# Antibody Fv variants against a bacterial antibiotic biosynthesis monooxygenase

The target is a bacterial antibiotic biosynthesis monooxygenase: MPVFRLTEFTSRDMSKMVEFAETIREEVAAAGAEFIDVISVGEGKGIVIAKYATQAKMEAATEINKAAFGKMIAAGIVDSDSIRGQSGEITFSF

The starting Fv, with heavy (HC) and light (LC) chains each numbered sequentially: VH: QVQLVQSGAEVKKPGASVKVSCKASGYTFTDYLMHWVRQAPGQGLEWMGYIGPDDGETKYNEKFKGKATMTSDTSASTAYMELSSLRSDDTAVYYCARVPDSGWGGFAYWGQGTTVTVSS VL: DIVMTQSPSTLSASVGDRVTITCKASQSELGEPAWYQQKPGKAPKLLISDVTTLQSGVPSRFSGSGSGTEFTLTISSLQPDDFATYFCQQSYLGVYTFGQGTKLEIK

Modelled complex:
């Protein structure tokens, strides 16, 4: 069953977050998501949107994504207290 | 209901090998990783690694690389862990485990454990 | 590697007591520790995931809290069924690490 993962976060500087994300593109691509997008929703808030073919793929990718956020926190780009994740199976697609 | 049923207890001599099985039911076997955890007598829990039954990919705790080999048979909904070159300090209970239905957050489902005893 | 250190190693308590067990990670700002209960001869039972999320069928007297490197499991009013060994667990970079355990004994 395909699953989505949504991870909310707050960044002090979204431009620096994007620059950092470019440096880890290959590492993140190896995580096995069908796609990963980062969207800005205003006021320094962002959402990582990822789709996985299975829960197993998502589980294996979680540790790569946690490491990426850890690096951004250490660099002062992302607020550690702001990170919230959730996932779900696709109930309906148009 | 999700169930993980493991093979029975094993008694082995040093130098032998053992293969523990974990048969899954109540869910789509290829949708979740299968983890293996050991517990030596009187000690805590140690994560050994996992296998992804969908693609056969494995990840091992460094401590168990070369000792443990994890495989699966999707047609039988069964995961396996083989321990090679057994030593007395490999004596432990070995569990298979799976994450909650949400897909993360610890291990919600456990096998009953397989006791492997290595004695000379 | 992350080291998970639980305290105390052994805790003696009476029915009705409020008890806390602490788990300290050597690092990880994204800790999402889980807590387990294990009785002799049985597999571990997941109580709490993601620091605070109570698992289905787990009594509400169990709760989790914490952030950063320090996390706690609290039992608000100890029941006879709660005497067991408790483990915390965290994962980082694909490696899963358990605390050494806390044995909760009756007295």
């Amino acid at each position: 069953m395909p699953v989505f993962r949504l991870t909310e976060f707050t960044s002090r500087d979204m431009s620096k977050m994007v620059e950092f994300a470019e440096t880890i593109r290959e590492e993140v691509a190896a995580a096995g998501a069908e796609f990963i997008d980062v969207i800005s929703v205003g006021e320094g808030k962002g959402i990582v949107i990822a789709k996985y073919a299975t829960q197993a793929k998502m589980e294996a990718a979680t540790e790569i994504n946690k490491a990426a956020f850890g690096k951004m926190i250490a660099a002062g780009i992302v607020d550690s207290d702001s990170i919230r994740g959730q996932s779900g199976e696709i109930t309906f697609s148009f | 209901q999700v169930q993980l049923v493991q093979s029975g207890a094993e008694v082995k001599k040093p130098g032998a090998s053992v293969k523990v099985s974990c048969k899954a039911s109540g869910y789509t076997f290829t949708d979740y990783l299968m983890h293996w955890v050991r517990q030596a007598p009187g000690q805590g829990l140690e994560w050994m690694g996992y296998i992804g039954p969908d693609d056969g990919e494995t990840k091992y705790n460094e401590k168990f690389k070369g000792k443990a080999t994890m495989t699966s048979d999707t047609s039988a909904s069964t995961a396996y862990m083989e321990l090679s070159s057994l030593r007395s300090d490999d004596t432990a209970v070995y569990y298979c485990a799976r994450v909650p239905d949400s897909g993360w957050g610890g291990f919600a489902y456990w096998g009953q454990g397989t006791t492997v005893t290595v004695s000379s | 590697d992350i080291v998970m250190t639980q305290s105390p190693s052994t805790l003696s308590a009476s029915v009705g007591d409020r008890v806390t067990i602490t788990c300290k990670a050597s690092q990880s700002e994204l800790g999402e520790p889980a807590w387990y209960q294990q009785k002799p001869g049985k597999a571990p039972k997941l109580l709490i995931s993601d620091v605070t999320t109570l698992q289905s069928g787990v009594p509400s007297r169990f709760s989790g809290s914490g952030s950063g490197t320090e996390f706690t499991l609290t039992i608000s009013s100890l029941q006879p069924d709660d005497f067991a060994t408790y483990f915390c667990q965290q994962s980082y970079l694909g490696v899963y690490t358990f605390g050494q355990g806390t044995k909760l004994e009756i007295k």

All structures and binding changes here are computer predictions, not laboratory measurements.

## CDR-H1, CDR-H2 and the light-chain loops

The first mutant combines HC D31S and HC L33Y in CDR-H1. HC Asp31 hydrogen-bonds to the backbone of target Met1, Gln55 and Ala56, while HC Leu33 rests against target Ala56, Glu59 and Ala60. The pair ranks far worse than the start, which remains the incumbent. No reliable binding orientation emerges. Tyrosine may be too bulky for this helical surface, or serine too short to reach target Met1.

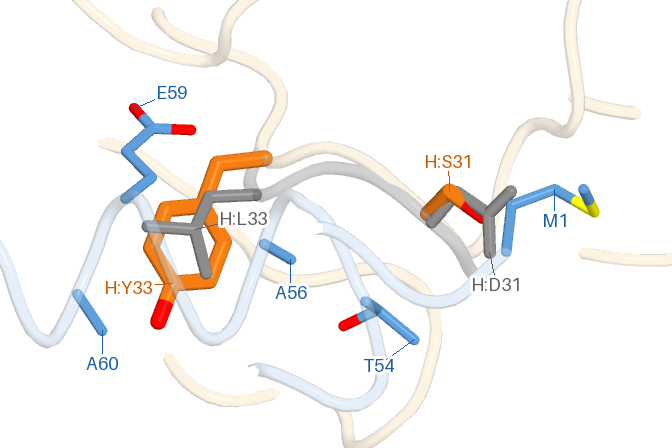
HC D31S and HC L33Y near target Met1, Ala56, Glu59 and Ala60, with old side chains gray, new ones orange and target residues blue. Throughout, dashed lines are the polar contacts of just the one model drawn; some don't hold up in repeat predictions, and the text doesn't count them.

LC L93I changes a CDR-L3 leucine that touches target Ala67 and bonds through its backbone to target Glu63. The ranking hardly moves. Isoleucine only grazes the target, and LC Ser91 and LC Tyr92 also lose their bonds to target Glu63. A new salt bridge from HC Lys59 to that glutamate may compensate.

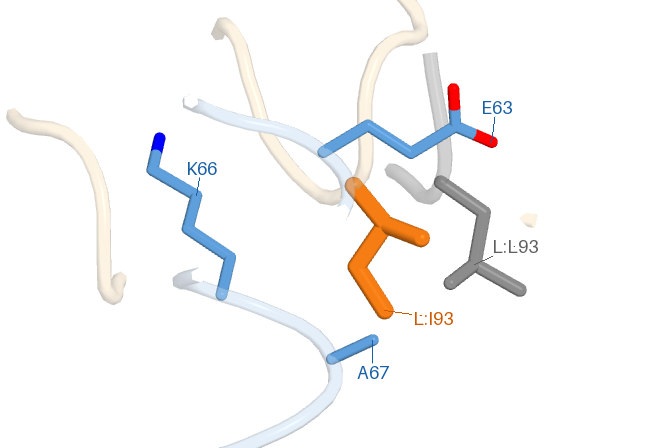
LC L93I beside target Glu63, Lys66 and Ala67.

HC D54Y and LC L30R come together. HC Asp54 forms a salt bridge with target Lys57, and LC Leu30 lies against target Lys66, Phe69 and Ile73. By the model, this mutant is less likely to bind. Its placement is uncertain, but removing a charge pair and putting a cation on a largely hydrophobic patch are both plausible costs.

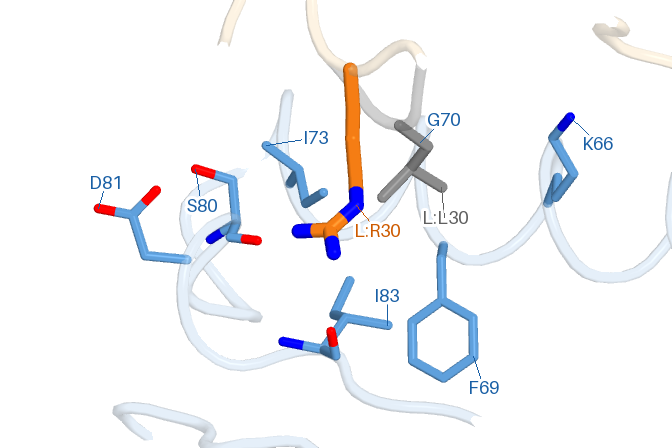
LC L30R laid onto the incumbent's pose, near target Lys66, Phe69 and Ile73.

HC D54V replaces the same aspartate, alongside LC Y92K, where the tyrosine's backbone bonds to target Glu63. The result ranks worse and has no dependable pose. Valine cannot pair with target Lys57, so both mutants at HC 54 hint that the acid matters, though neither isolates it.

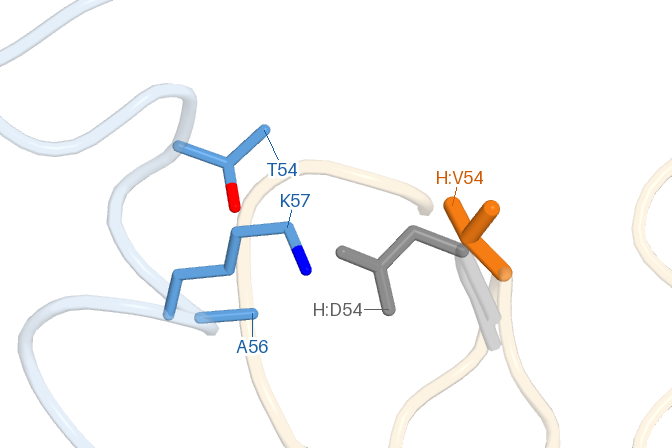
HC D54V near target Thr54, Ala56 and Lys57.

HC Y32Q replaces a ring that leans on target Gln55. Predicted binding is essentially unchanged. Glutamine keeps the contact, suggesting that the ring is dispensable, although LC Ser91 loses its backbone bond to target Lys66.

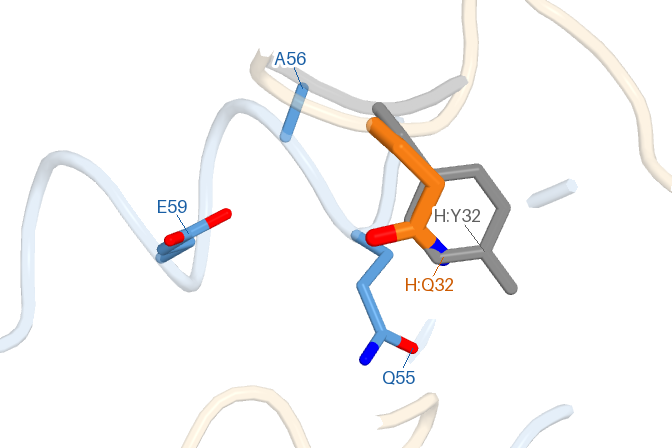
HC Y32Q with target Gln55, Ala56 and Glu59.

HC D55Y and LC L93Y replace another salt-bridge partner of target Lys57 and the leucine beside target Ala67. This is expected to be a weaker binder. The complex is too uncertain to interpret, so lost charge, added bulk or both could be responsible.

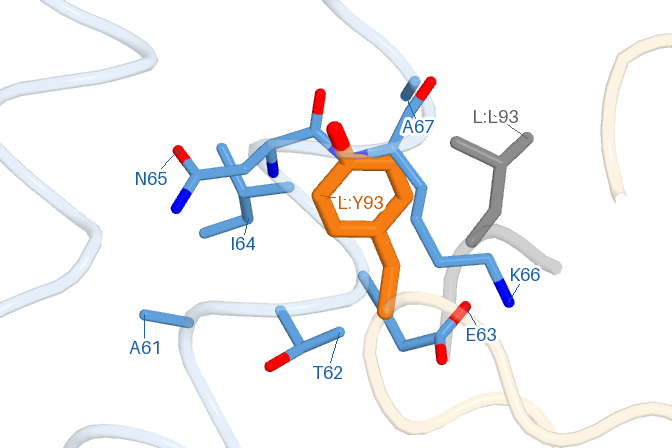
LC L93Y laid onto the incumbent's pose, along target Glu63, Lys66 and Ala67.

## Along the target helix from Gln55 to Lys66

HC V99G removes a CDR-H3 side chain that contacts target Glu59, while LC L93N puts an amide in place of the leucine by target Ala67. The mutant ranks better and becomes the incumbent, carrying both replacements forward. The glycine scarcely reaches target Glu59, but HC Pro100 now meets it. Target Thr62 gains a bond from the HC Gly103 backbone and contact with HC Trp104. LC Asn93 keeps the backbone bond to target Glu63, while LC Tyr92 loses its own. Glycine may let CDR-H3 settle closer, though either replacement could account for the gain.

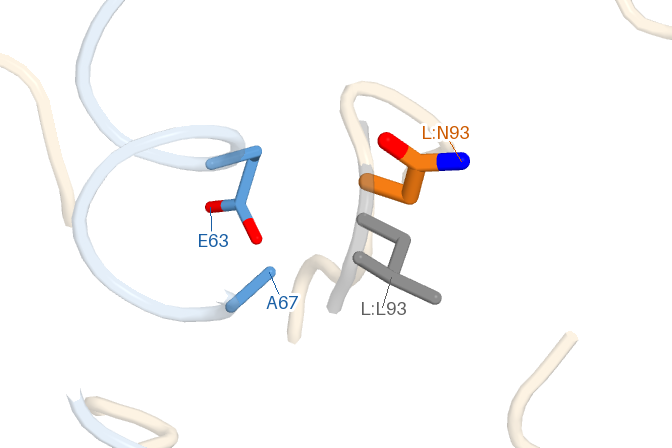
LC L93N beside target Glu63 and Ala67.

HC G52D adds an acid at a CDR-H2 position with no consistent target contact. The model finds it more likely to bind, making it the new incumbent. HC Asp52 joins HC Asp54 and HC Asp55 in forming salt bridges to target Lys57. The benefit probably comes from turning an unused position into a charge partner.

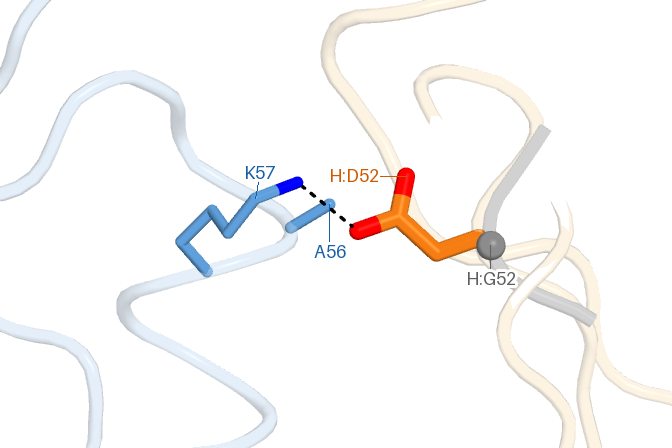
HC G52D near target Ala56 and Lys57.

LC E32F replaces a CDR-L1 glutamate that is salt-bridged to target Lys66. It ranks about level and is not kept. Phenylalanine only brushes the lysine, HC Trp104 loses target Arg5, and LC Leu30 loses target Phe69. The contacts do not explain why this costs so little.

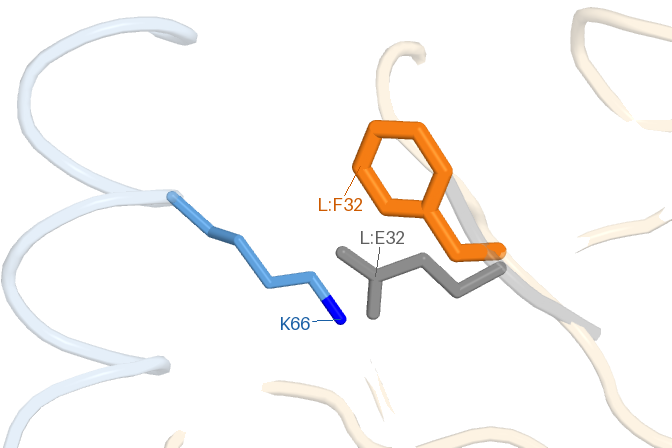
LC E32F beside target Lys66.

HC P100I alters the proline that touches target Glu59 and bonds through its backbone to target Gln55. A stronger binder is predicted, and this mutant takes over as incumbent. Isoleucine itself makes little contact, but the HC Gly103 backbone gains bonds to target Gln55 and Ser87, and HC Trp104 reaches target Met58. Bonds from HC Asp101 to target Gln55 and from LC Tyr96 to target Glu59 disappear. Lifting proline's backbone constraint plausibly lets the loop tip fit better.

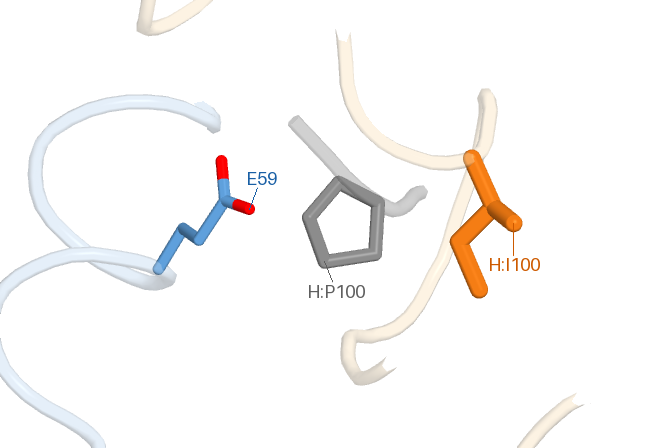
HC P100I near target Glu59.

## Heavy-chain side chains facing the target

HC D52W exchanges the added partner of target Lys57 for tryptophan. It ranks far worse, with no trustworthy placement on the target. The charge is gone, and since glycine was tolerated here, the large indole probably crowds the helix too.

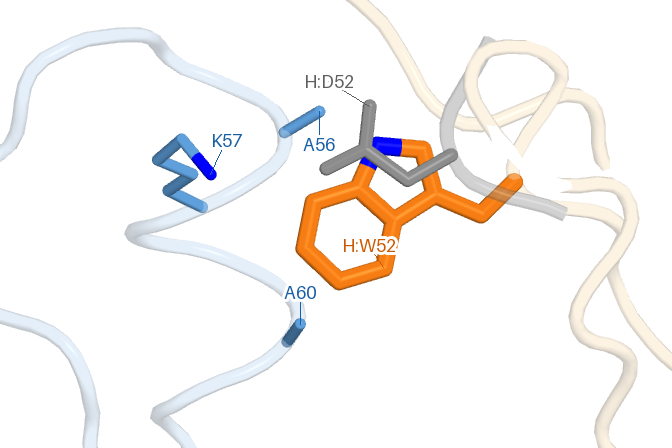
HC D52W with target Ala56, Lys57 and Ala60.

HC W104R replaces the indole lying across target Arg5, Met58, Thr62, Gly85 and Gln86, where helix meets strands. Binding becomes less likely, by the model. Arginine still touches target Arg5, Met58 and Thr62 but loses the others. Reduced coverage and repulsion from target Arg5 are the likely penalties.

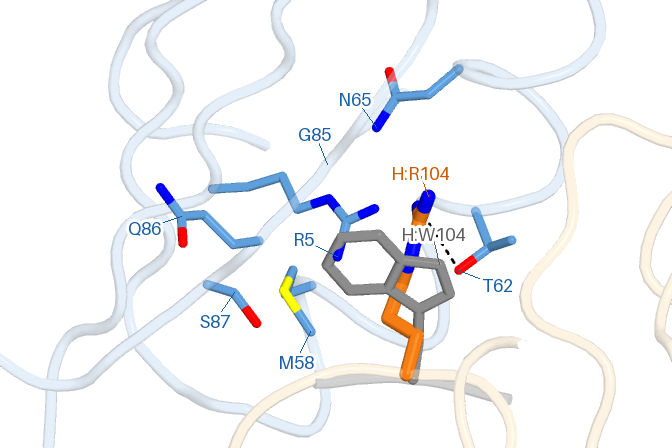
HC W104R among target Arg5, Met58, Thr62, Gly85 and Gln86.

HC D31H changes the aspartate whose side chain bonds to the target Met1 backbone. The mutant ranks below the incumbent. Histidine preserves the backbone-to-backbone bonds with target Gln55 and Ala56 but drops the one to Met1, suggesting that the carboxylate matters as an acceptor.

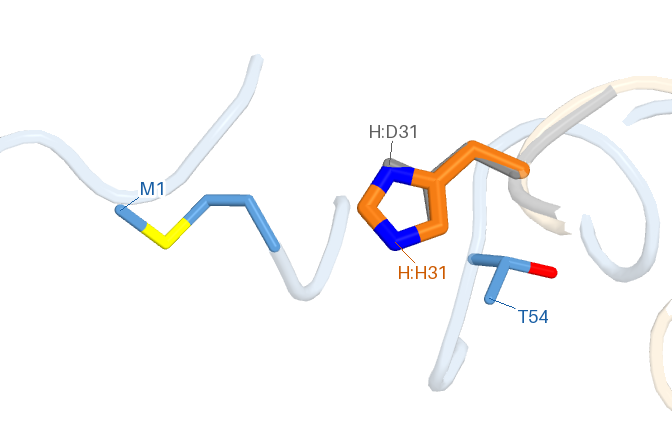
HC D31H near target Met1 and Thr54.

HC H35Y swaps out a histidine hydrogen-bonded to target Glu59. Expected binding stays about the same, and the incumbent stands. Tyrosine bonds to the same glutamate, so either donor seems to serve.

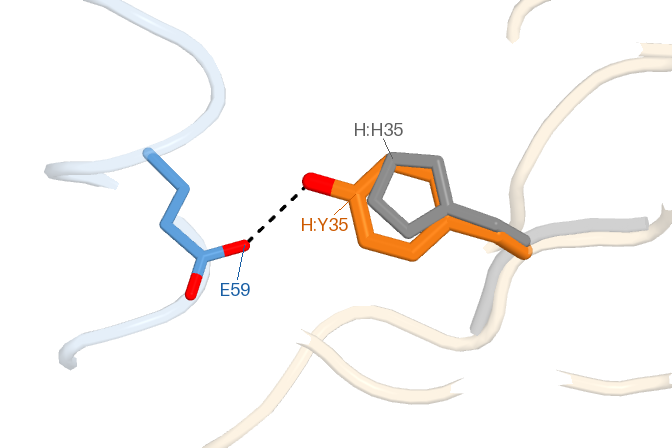
HC H35Y beside target Glu59.

## Target Lys57 and the light-chain side

HC D55E lengthens an acid paired with target Lys57, and LC N93R replaces the asparagine whose backbone bonds to target Glu63. Together they give a weaker predicted binder. Both new residues only skim their partners, and LC Ser91 loses its bond to target Glu63, although HC Lys59 gains a salt bridge there. Complementary charge apparently needs suitable geometry, but the two effects cannot be separated.

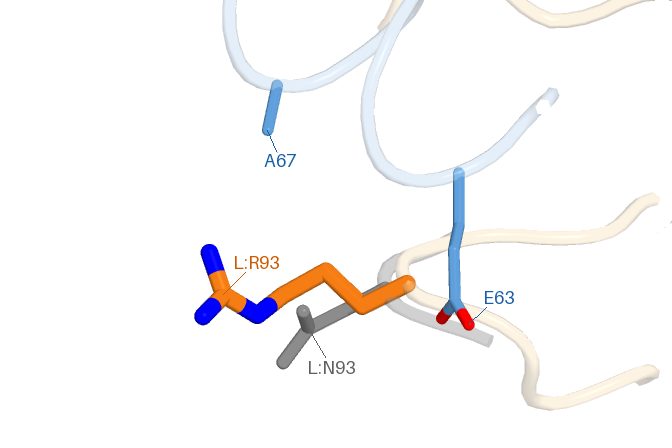
LC N93R near target Glu63 and Ala67.

LC L30E replaces the leucine now nestled against target Lys66, Phe69, Ile73 and Ile83. This ranks worse. Glutamate retains just a glancing contact with target Lys66, probably because a carboxylate is costly to bury against the nonpolar residues.

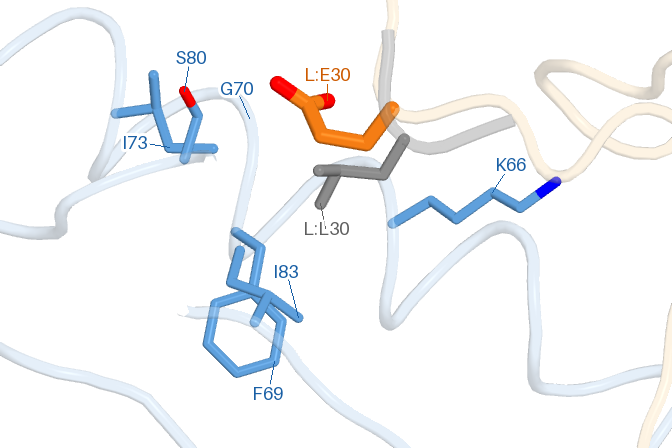
LC L30E with target Lys66, Phe69, Ile73 and Ile83.

LC S91E changes a serine that hydrogen-bonds to target Glu63 and Lys66. The model finds it about as likely to bind, so serine stays. Glutamate keeps the backbone bond to target Lys66 and adds a salt bridge, but sits near the like charge of target Glu63. HC Lys59 pairs with target Glu63, while LC Leu30 loses target Ile83. Gains and losses may cancel.

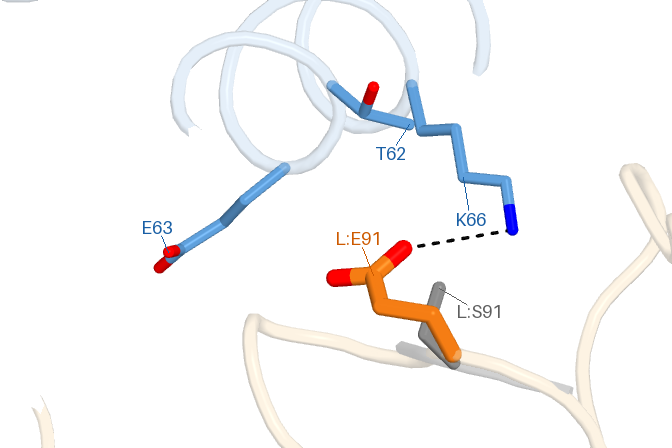
LC S91E among target Thr62, Glu63 and Lys66.

## The whole interface

The best design carries HC G52D, HC V99G, HC P100I and LC L93N. It ranks far better than the start, with moderate confidence in its predicted interface.

Its sequence: VH: QVQLVQSGAEVKKPGASVKVSCKASGYTFTDYLMHWVRQAPGQGLEWMGYIDPDDGETKYNEKFKGKATMTSDTSASTAYMELSSLRSDDTAVYYCARGIDSGWGGFAYWGQGTTVTVSS VL: DIVMTQSPSTLSASVGDRVTITCKASQSELGEPAWYQQKPGKAPKLLISDVTTLQSGVPSRFSGSGSGTEFTLTISSLQPDDFATYFCQQSYNGVYTFGQGTKLEIK

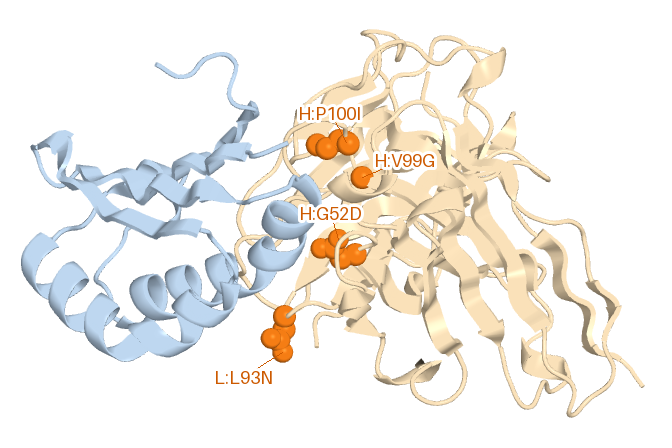
The final complex, with the target pale blue, the binder pale orange and side chains that differ from the start as orange spheres.

The predictions favor short acids at HC 52, 54 and 55 around target Lys57, with the clearest evidence at HC 52, and aspartate at HC 31 for the target Met1 backbone. They also favor tryptophan at HC 104 between helix and strands, and leucine at LC 30 against target Phe69 and Ile73. HC Leu33 and a hydrogen-bond donor at HC 35 meet target Glu59, while CDR-L3 holds target Glu63 largely through its backbone. HC Ile100, perhaps with HC Gly99, seems to help by positioning the CDR-H3 tip.

HC 32, HC 35, LC 32 and LC 91 each tolerate the one alternative tried. The predictions disfavor a bulky ring at HC 52, positive charge beside target Arg5 and charge at LC 30. Larger residues at HC 33, HC 55 and LC 93 also look risky, though that evidence comes only from paired replacements.